Researcher: The target is ribosome hibernation promoting factor from Gemmatimonadota, possibly just one domain of it: MRISMTARHFELSDTLRRHVENRLAGLDKYHQRATRVEVTLTDEKREKRVEAHAFVDGDHDIHAEASASDFRTAVNRLSEKLGRQMKRRRDRRVNHKAPRLNEQIPTQEGVEGSES

The starting design is a 70-residue minibinder: PSIEEEREDLIYYADKMAKSKDEKERLVRVIKGGTAEEAAALLARARRGLTGDSFEEFAKILRRYWAMRQ

Here is the predicted structure of the unmutated complex.
């Protein structure tokens, strides 16, 4: 997995760079074959914002974003959001048979409920 | 995240809240090998020394980390 980082409005420390790399490397456990992840870290007036775009071999890209009062917290939240999306995609591949009626999930409209 | 990664996060927040090198070393010792009673005191200290979402993240990580150590 290749990780590229762009820092906007601040200077990216070696410590923060290493933290991003470590957290995103931990996502390999979901076996999503992400070939490249582009991360943008932006220092905004009221919050630290992080966005990620993961390019997945043979599947749709994954996008997530998070904000917090400091970058380390924001990166942790971002990694959790990416991990939840990767886990859900993996779980769908494992359970590819027709879903049970009470477990049926709306395709596009149901995504809103995953932002908590 | 691995137990080592959780420990690194906890040490990051300990450094952020500590008012001196001596305090940081004490907090780090609790993280690495403290008792449950010391962990509770660490959480109380973090509530006073970290603000907002930093404290919430620290508390979440500490709970996961302590569970891994059991």
């Amino acid at each position: 997995m290749r990780i590229s980082m762009t820092a906007r409005h601040f200077e990216l420390s070696d410590t923060l760079r290493r933290h991003v790399e470590n957290r995103l490397a931990g996502l390999d456990k979901y076996h999503q074959r992400a070939t490249r992840v582009e991360v943008t870290l932006t220092d905004e007036k009221r919050e630290k914002r992080v966005e990620a775009h993961a390019f997945v071999d043979g599947d749709h890209d994954i996008h997530a974003e998070a904000s917090a009062s400091d970058f380390r917290t924001a990166v942790n939240r971002l990694s959790e959001k990416l991990g939840r999306q990767m886990k859900r995609r993996r779980d769908r591949r494992v359970n590819h048979k027709a879903p049970r009626l009470n477990e049926q999930i709306p395709t596009q409209e149901g995504v809103e409920g995953s932002e908590s | 995240p691995s137990i080592e990664e959780e420990r690194e996060d906890l040490i990051y927040y300990a450094d952020k809240m500590a008012k001196s090198k001596d305090e940081k070393e004490r907090l780090v010792r609790v993280i690495k090998g403290g008792t449950a009673e010391e962990a509770a005191a660490l959480l109380a200290r973090a509530r006073r020394g970290l603000t907002g979402d930093s404290f919430e993240e620290f508390a979440k990580i500490l709970r996961r980390y302590w569970a891994m150590r059991q």

How does it sit?

Modeller: These structures and outcomes come from a structure prediction model, and real binding may differ. The binder uses its first and fourth helices. In helix 1, Asp9, Tyr12, Tyr13 and Lys16 meet the target's Arg23, Asp70, Arg72, Thr73 and Asn76. In helix 4, Asp53 and Ser54 meet the target's loop at Ser69 and Asp70, while Glu57, Lys60 and Arg64 face its helix bearing Thr73, Asn76 and Glu80. Each mutant is made from, and compared with, the best design so far, the incumbent.

Researcher: What does Lys60→Asn do to the binder?

Modeller: Lys60 forms a salt bridge with the target's Glu80. The replacement is expected to hurt, and the mutant has no reliable pose. Asparagine is shorter and neutral, so losing that charge pair is the likely cause.

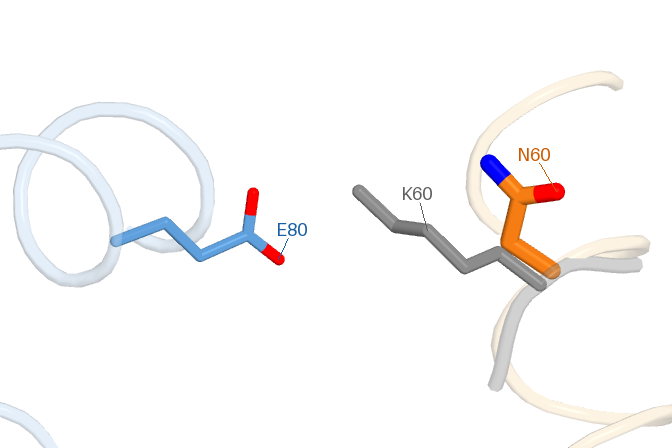
Lys60→Asn beside the target's Glu80, with the old side chain gray, the new one orange and target residues blue. Throughout, dashed lines are the polar contacts of just the one model drawn; a bond that most other predictions lack is treated as absent in the text.

Researcher: And Asp53→Glu?

Modeller: Asp53 rests against the target's Ala68 and Ser69, hydrogen bonding to both the backbone and side chain of Ser69. The predicted loss is large, and the binder's placement becomes uncertain. The charge is unchanged, so the extra methylene probably pushes the carboxylate out of position.

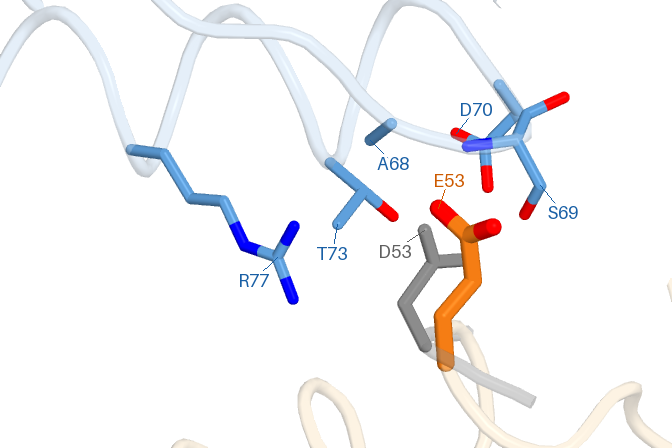
Asp53→Glu, laid onto the earlier pose, near target residues Ala68, Ser69 and Asp70.

Researcher: What about Glu5→Asp, Asp9→Ser and Tyr12→Phe together?

Modeller: In helix 1, Glu5 grazes the target's Asn22, Asp9 pairs with its Arg23 and Arg72 and hydrogen bonds to its Asn76, and Tyr12 lies against its Arg72. The calculation favors this mutant, which becomes the incumbent. On the target, Asp5 now hydrogen bonds to His19 and touches Asn22, Ser9 hydrogen bonds to Arg72, and Phe12 covers Asp70 and Arg72. The salt bridges at position 9 seem dispensable, though this mutant cannot apportion the credit.

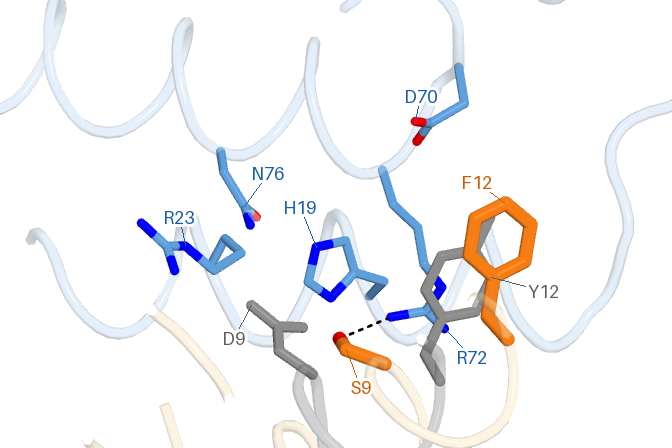
Asp9→Ser and Tyr12→Phe with the target's His19, Arg23, Asp70, Arg72 and Asn76.

Researcher: How about Phe12→Gln, Asp53→Asn and Glu57→Ala?

Modeller: Phe12 has the packing just described. Asp53 holds the target's Ser69 and here also pairs with its Arg77, while Glu57 lies against its Thr73 and hydrogen bonds to its Asn76. The combination is strongly disfavored and yields no dependable pose. An aromatic ring and both carboxylates disappear at once, and any could be responsible.

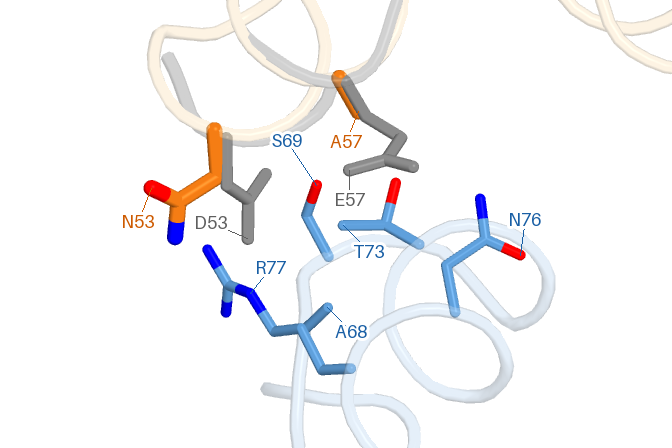
Asp53→Asn and Glu57→Ala, laid onto the earlier pose, near the target's Ser69, Thr73, Asn76 and Arg77.

Researcher: Take Asp5→Glu, Asp15→His and Thr51→Ser.

Modeller: Asp5 meets the target's His19 and Asn22, Asp15 has no lasting contact, and Thr51, in the loop before helix 4, hydrogen bonds to the target's Ser69. The prediction is essentially unchanged, so the incumbent stays. Glu5 hydrogen bonds to Asn22 instead of His19, His15 remains unengaged, and Ser51 keeps the bond to Ser69. Similar chemistry apparently does a similar job.

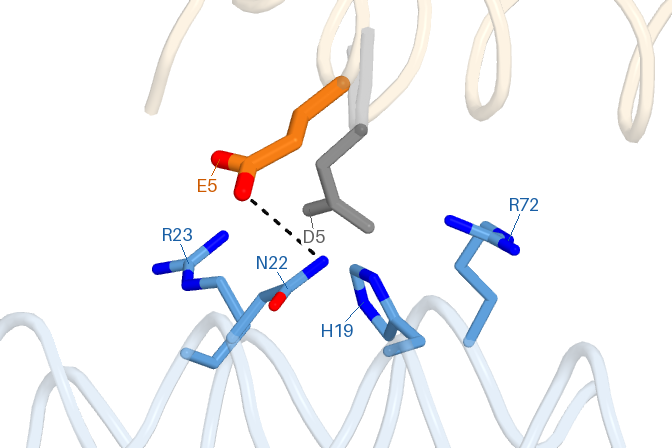
Asp5→Glu among the target's His19, Asn22, Arg23 and Arg72.

Researcher: And Thr51→Pro?

Modeller: That removes the hydroxyl bonded to the target's Ser69. It brings a large predicted gain and is carried forward. Pro51 simply packs against Ser69, and the binder's Ser54 also gives up a hydrogen bond to that residue. Proline restricts the backbone, so it may hold the loop in a shape that presents helix 4 well.

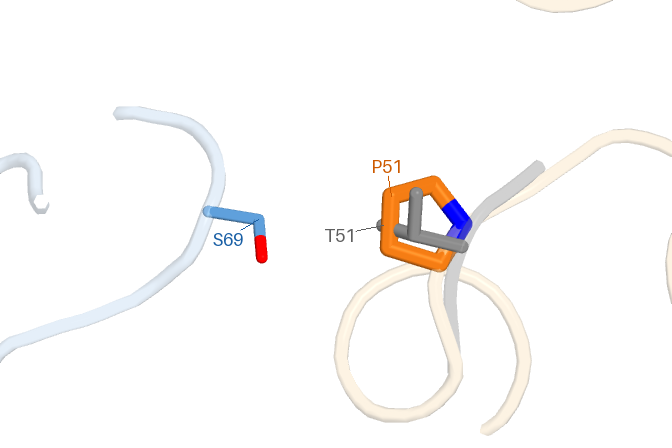
Thr51→Pro next to the target's Ser69.

Researcher: What happens with Pro51→Asp?

Modeller: Pro51 leans on the target's Ser69. The calculation disfavors replacing it. Asp51 hydrogen bonds to Ser69, and salt bridges appear from the binder's Lys16 and Asp53 to the target's Asp70 and Arg77. However, binder residues Asp5, Tyr13 and Asp53 each lose a hydrogen bond. Loop shape seems to matter more here than a polar link to Ser69.

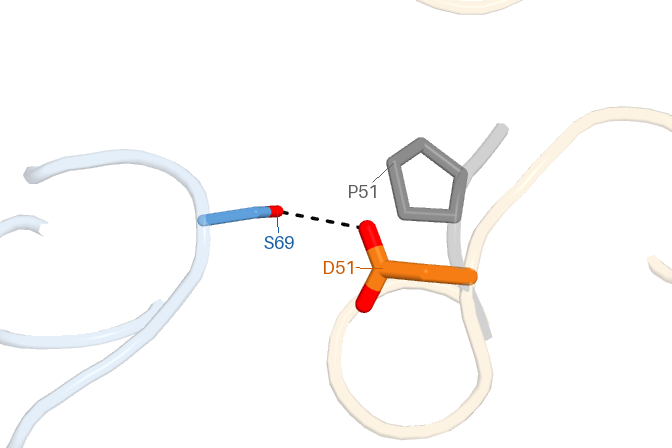
Pro51→Asp next to the target's Ser69.

Researcher: Consider Glu8→Gln, Glu57→Asp and Lys60→Arg.

Modeller: Glu8 forms a salt bridge with the target's Arg18, Glu57 meets its Thr73 and Asn76, and Lys60 only brushes its Glu80 in this incumbent. Together they are expected to hurt badly, leaving the pose unresolved. The lost charge at 8, shorter reach at 57 or added bulk at 60 could each contribute.

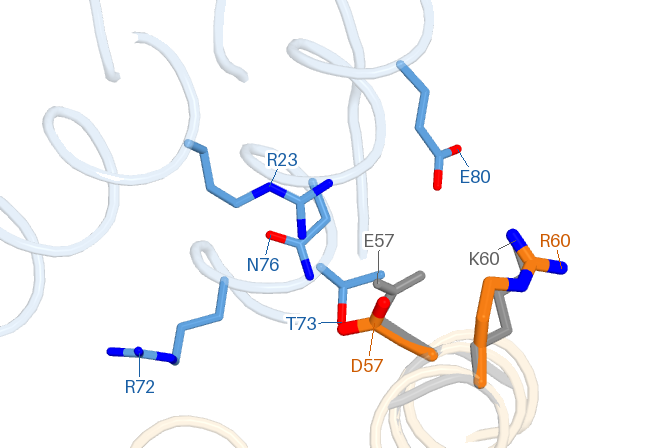
Glu57→Asp and Lys60→Arg, laid onto the earlier pose, near the target's Thr73, Asn76 and Glu80.

Researcher: What of Ser54→Gly?

Modeller: Ser54 hydrogen bonds to the target's Asp70. The result is a predicted loss. Gly54 makes only glancing contact with the target's Ser69, Asp70 and Thr73, and the binder's Asp53 now sits near the like-charged Asp70. The missing hydroxyl probably matters, and glycine may also loosen the helix.

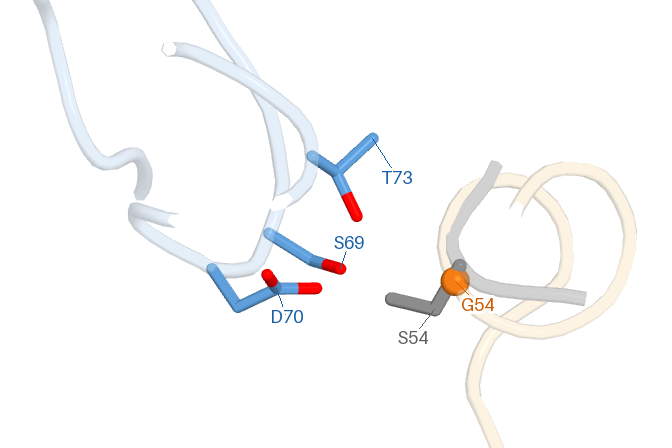
Ser54→Gly with the target's Ser69, Asp70 and Thr73.

Researcher: And Pro1→Tyr, at the binder's N-terminus?

Modeller: Pro1 rests on the target's Arg23. The calculation is indifferent, and proline stays. Tyr1 rests on the same arginine, which gains salt bridges from the binder's Asp5 and Glu6. Such exposed charge pairs may add little because they compete with water.

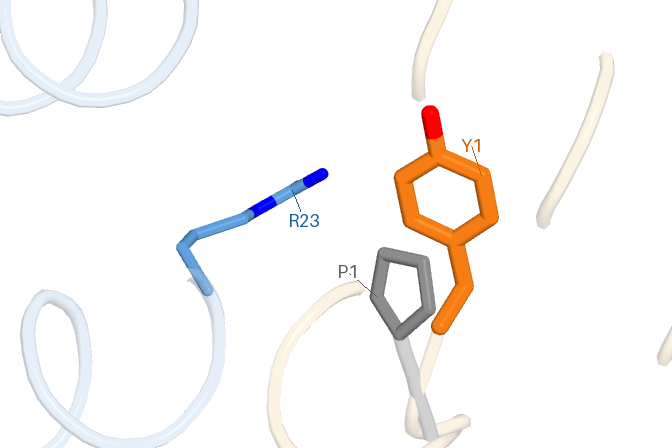
Pro1→Tyr beside the target's Arg23.

Researcher: What does Leu62→Phe do?

Modeller: Leu62 is in helix 4 and makes no sustained contact with the target. The replacement is expected to help, and this mutant takes over as the incumbent. Phe62 has no steady contact either, so the interface offers no explanation. Better packing within the binder is one possibility.

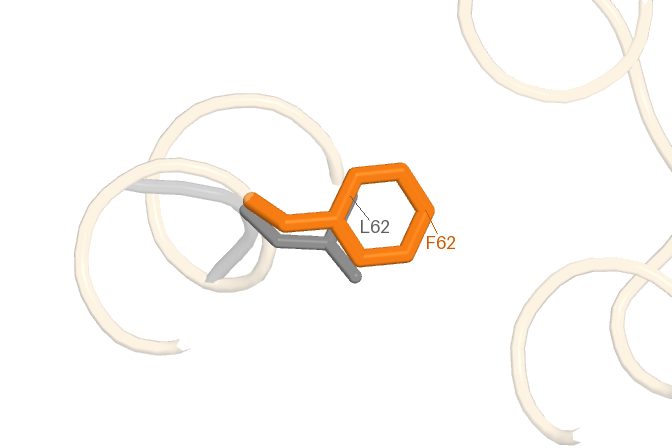
Leu62→Phe, with no target residue close enough to be drawn.

Researcher: How do Ile3→Leu, Glu6→Asp and Ala67→Pro fare?

Modeller: Ile3 and Glu6 in helix 1 and Ala67 late in helix 4 all lack stable contact with the target. The predicted effect is neutral, and none is kept. The new residues also stay off the interface, though the binder's Asp5 stops packing against the target's Asn22. Proline may be tolerated because so little helix follows it.

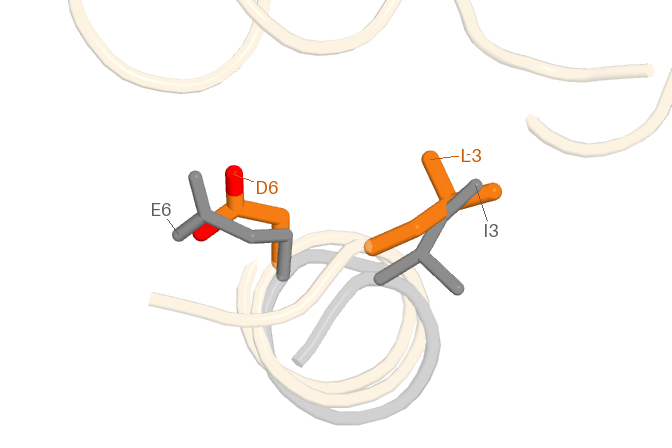
Ile3→Leu and Glu6→Asp, with no target residue close enough to be drawn.

Researcher: What about Glu57→Gln by itself?

Modeller: Glu57 lies against the target's Thr73 and Asn76 and hydrogen bonds to Asn76, close to the like-charged Glu80. The calculation strongly disfavors glutamine and cannot place the mutant with confidence. Size is nearly unchanged, which suggests that the carboxylate itself matters despite the neighboring acid. The earlier combinations with alanine or aspartate here fit that reading, if reach matters too.

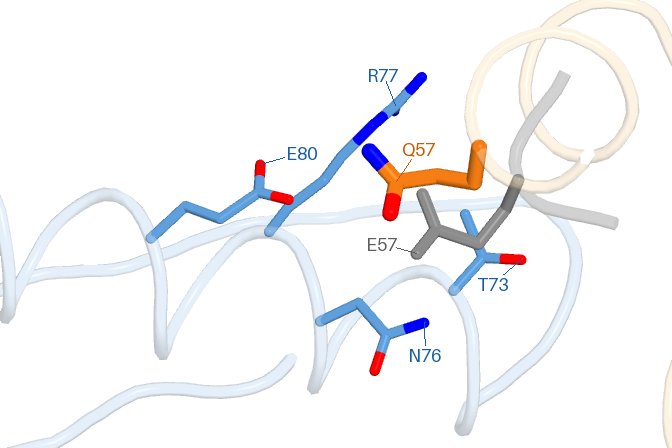
Glu57→Gln with the target's Thr73, Asn76, Arg77 and Glu80.

Researcher: And Tyr13→Lys with Asp53→Glu and Glu57→Ala?

Modeller: Tyr13 packs against the target's Asp70 and hydrogen bonds to the backbone and side chain of its Thr73. Asp53 holds the target's Ser69, and Glu57 its Asn76. A heavy loss is predicted, with no trustworthy pose. Asp53→Glu alone was strongly disfavored earlier, so this says little about Tyr13 specifically.

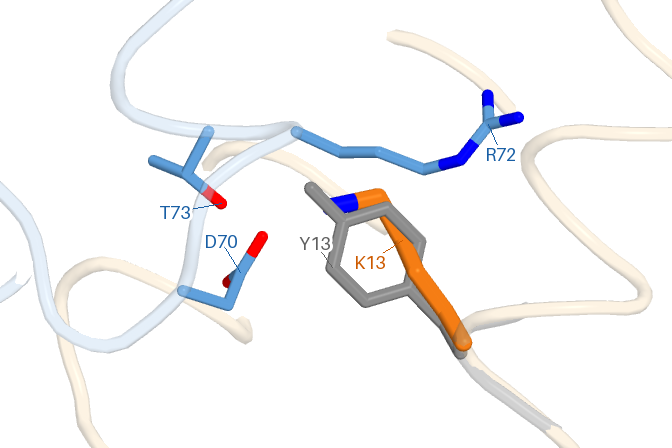
Tyr13→Lys, laid onto the earlier pose, with the target's Asp70, Arg72 and Thr73.

Researcher: What does the charge reversal Arg64→Glu do?

Modeller: Arg64, in helix 4, sits near the target's like-charged Arg23. Reversing it is expected to hurt considerably. Glu64 finds no steady partner, not even Arg23, so the contacts leave this largely unexplained. Arg64 pairs with the target's Glu80 in the starting design, and an acid may be unwelcome in that neighborhood.

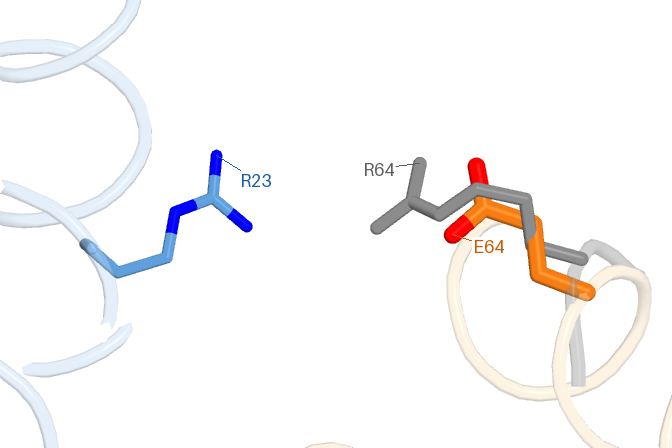
Arg64→Glu near the target's Arg23.

Researcher: And Phe12→Tyr?

Modeller: Phe12 lies across the target's Asp70 and Arg72. Restoring tyrosine is disfavored by the calculation. Tyr12 covers the same residues, while the binder's Asp5 loses its packing against the target's Asn22. The hydroxyl gains no hydrogen bond and may be costly to shield from water. This isolates a preference for phenylalanine, which plausibly contributed to the earlier gain in helix 1.

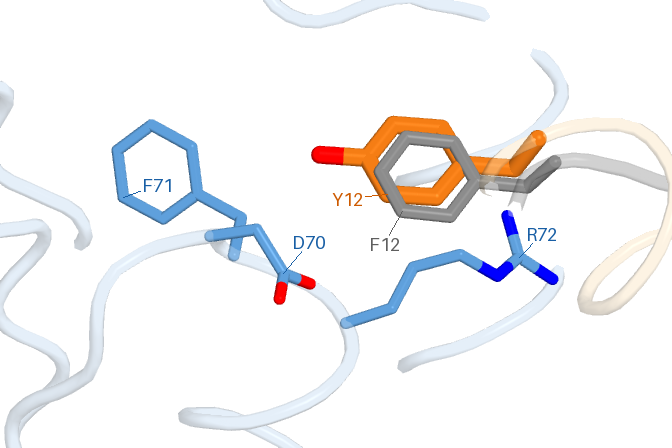
Phe12→Tyr with the target's Asp70, Phe71 and Arg72.

Researcher: How about Asp5→Trp?

Modeller: Asp5 hydrogen bonds to the target's His19 and packs against it and Asn22. Tryptophan gives a large predicted loss. It keeps those contacts, but the binder's Pro1 comes off the target's Arg23, and Tyr13 comes off the target's Asp70. The bulky ring may nudge helix 1 aside, and it removes an acid from an arginine-rich patch that accommodates aspartate or glutamate.

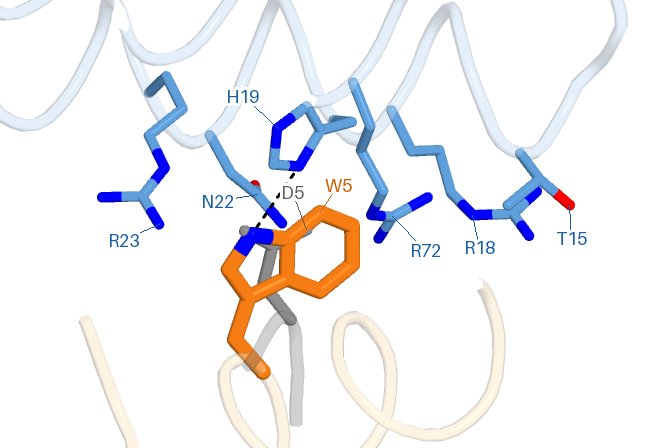
Asp5→Trp among the target's Arg18, His19, Asn22, Arg23 and Arg72.

Researcher: And Ile61→Thr?

Modeller: Ile61, in helix 4, just skims the target's Asn76. The replacement makes no real predicted difference and is not kept. Thr61 has no steady contact, and the binder's Tyr13 stops packing against the target's Asp70. Position 61 appears peripheral.

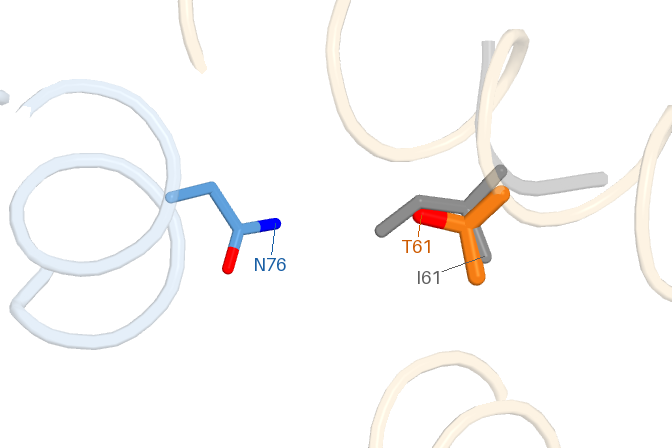
Ile61→Thr near the target's Asn76.

Researcher: Which design is best overall?

Modeller: The one carrying Glu5→Asp, Asp9→Ser, Tyr12→Phe, Thr51→Pro and Leu62→Phe, which is strongly favored over the start and has a confidently modelled interface: PSIEDERESLIFYADKMAKSKDEKERLVRVIKGGTAEEAAALLARARRGLPGDSFEEFAKIFRRYWAMRQ

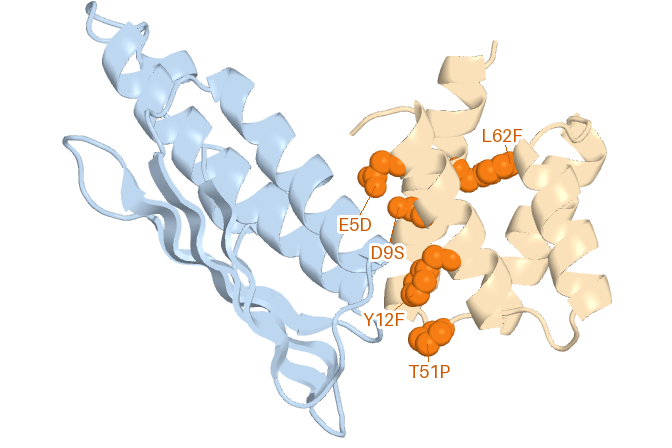
The final complex, with the target pale blue, the binder pale orange and side chains that differ from the start as orange spheres.

Researcher: What does this target want from a binder?

Modeller: The predictions favor precisely sized polar groups on helix 4: aspartate at 53 for the target's Ser69, serine at 54 for its Asp70, and glutamate at 57 for its Thr73 and Asn76. They also favor lysine at 60 facing the target's Glu80, arginine over glutamate at 64, proline in the loop at 51, and phenylalanine at 62, away from the interface.

On helix 1, they favor phenylalanine at 12 over the target's Asp70 and Arg72, and an acid at 5 near its His19 and Asn22. Binder residues Glu8, Ser9 and Tyr13 engage the target's Arg18, Arg72 and Thr73 respectively, though none is tested alone.

The calculations argue against lengthening Asp53, neutralizing Glu57 or Lys60, reversing the charge at 64, or placing glycine at 54, tyrosine at 12 or tryptophan at 5. Extra salt bridges do not by themselves bring a predicted gain, and fit appears to matter more.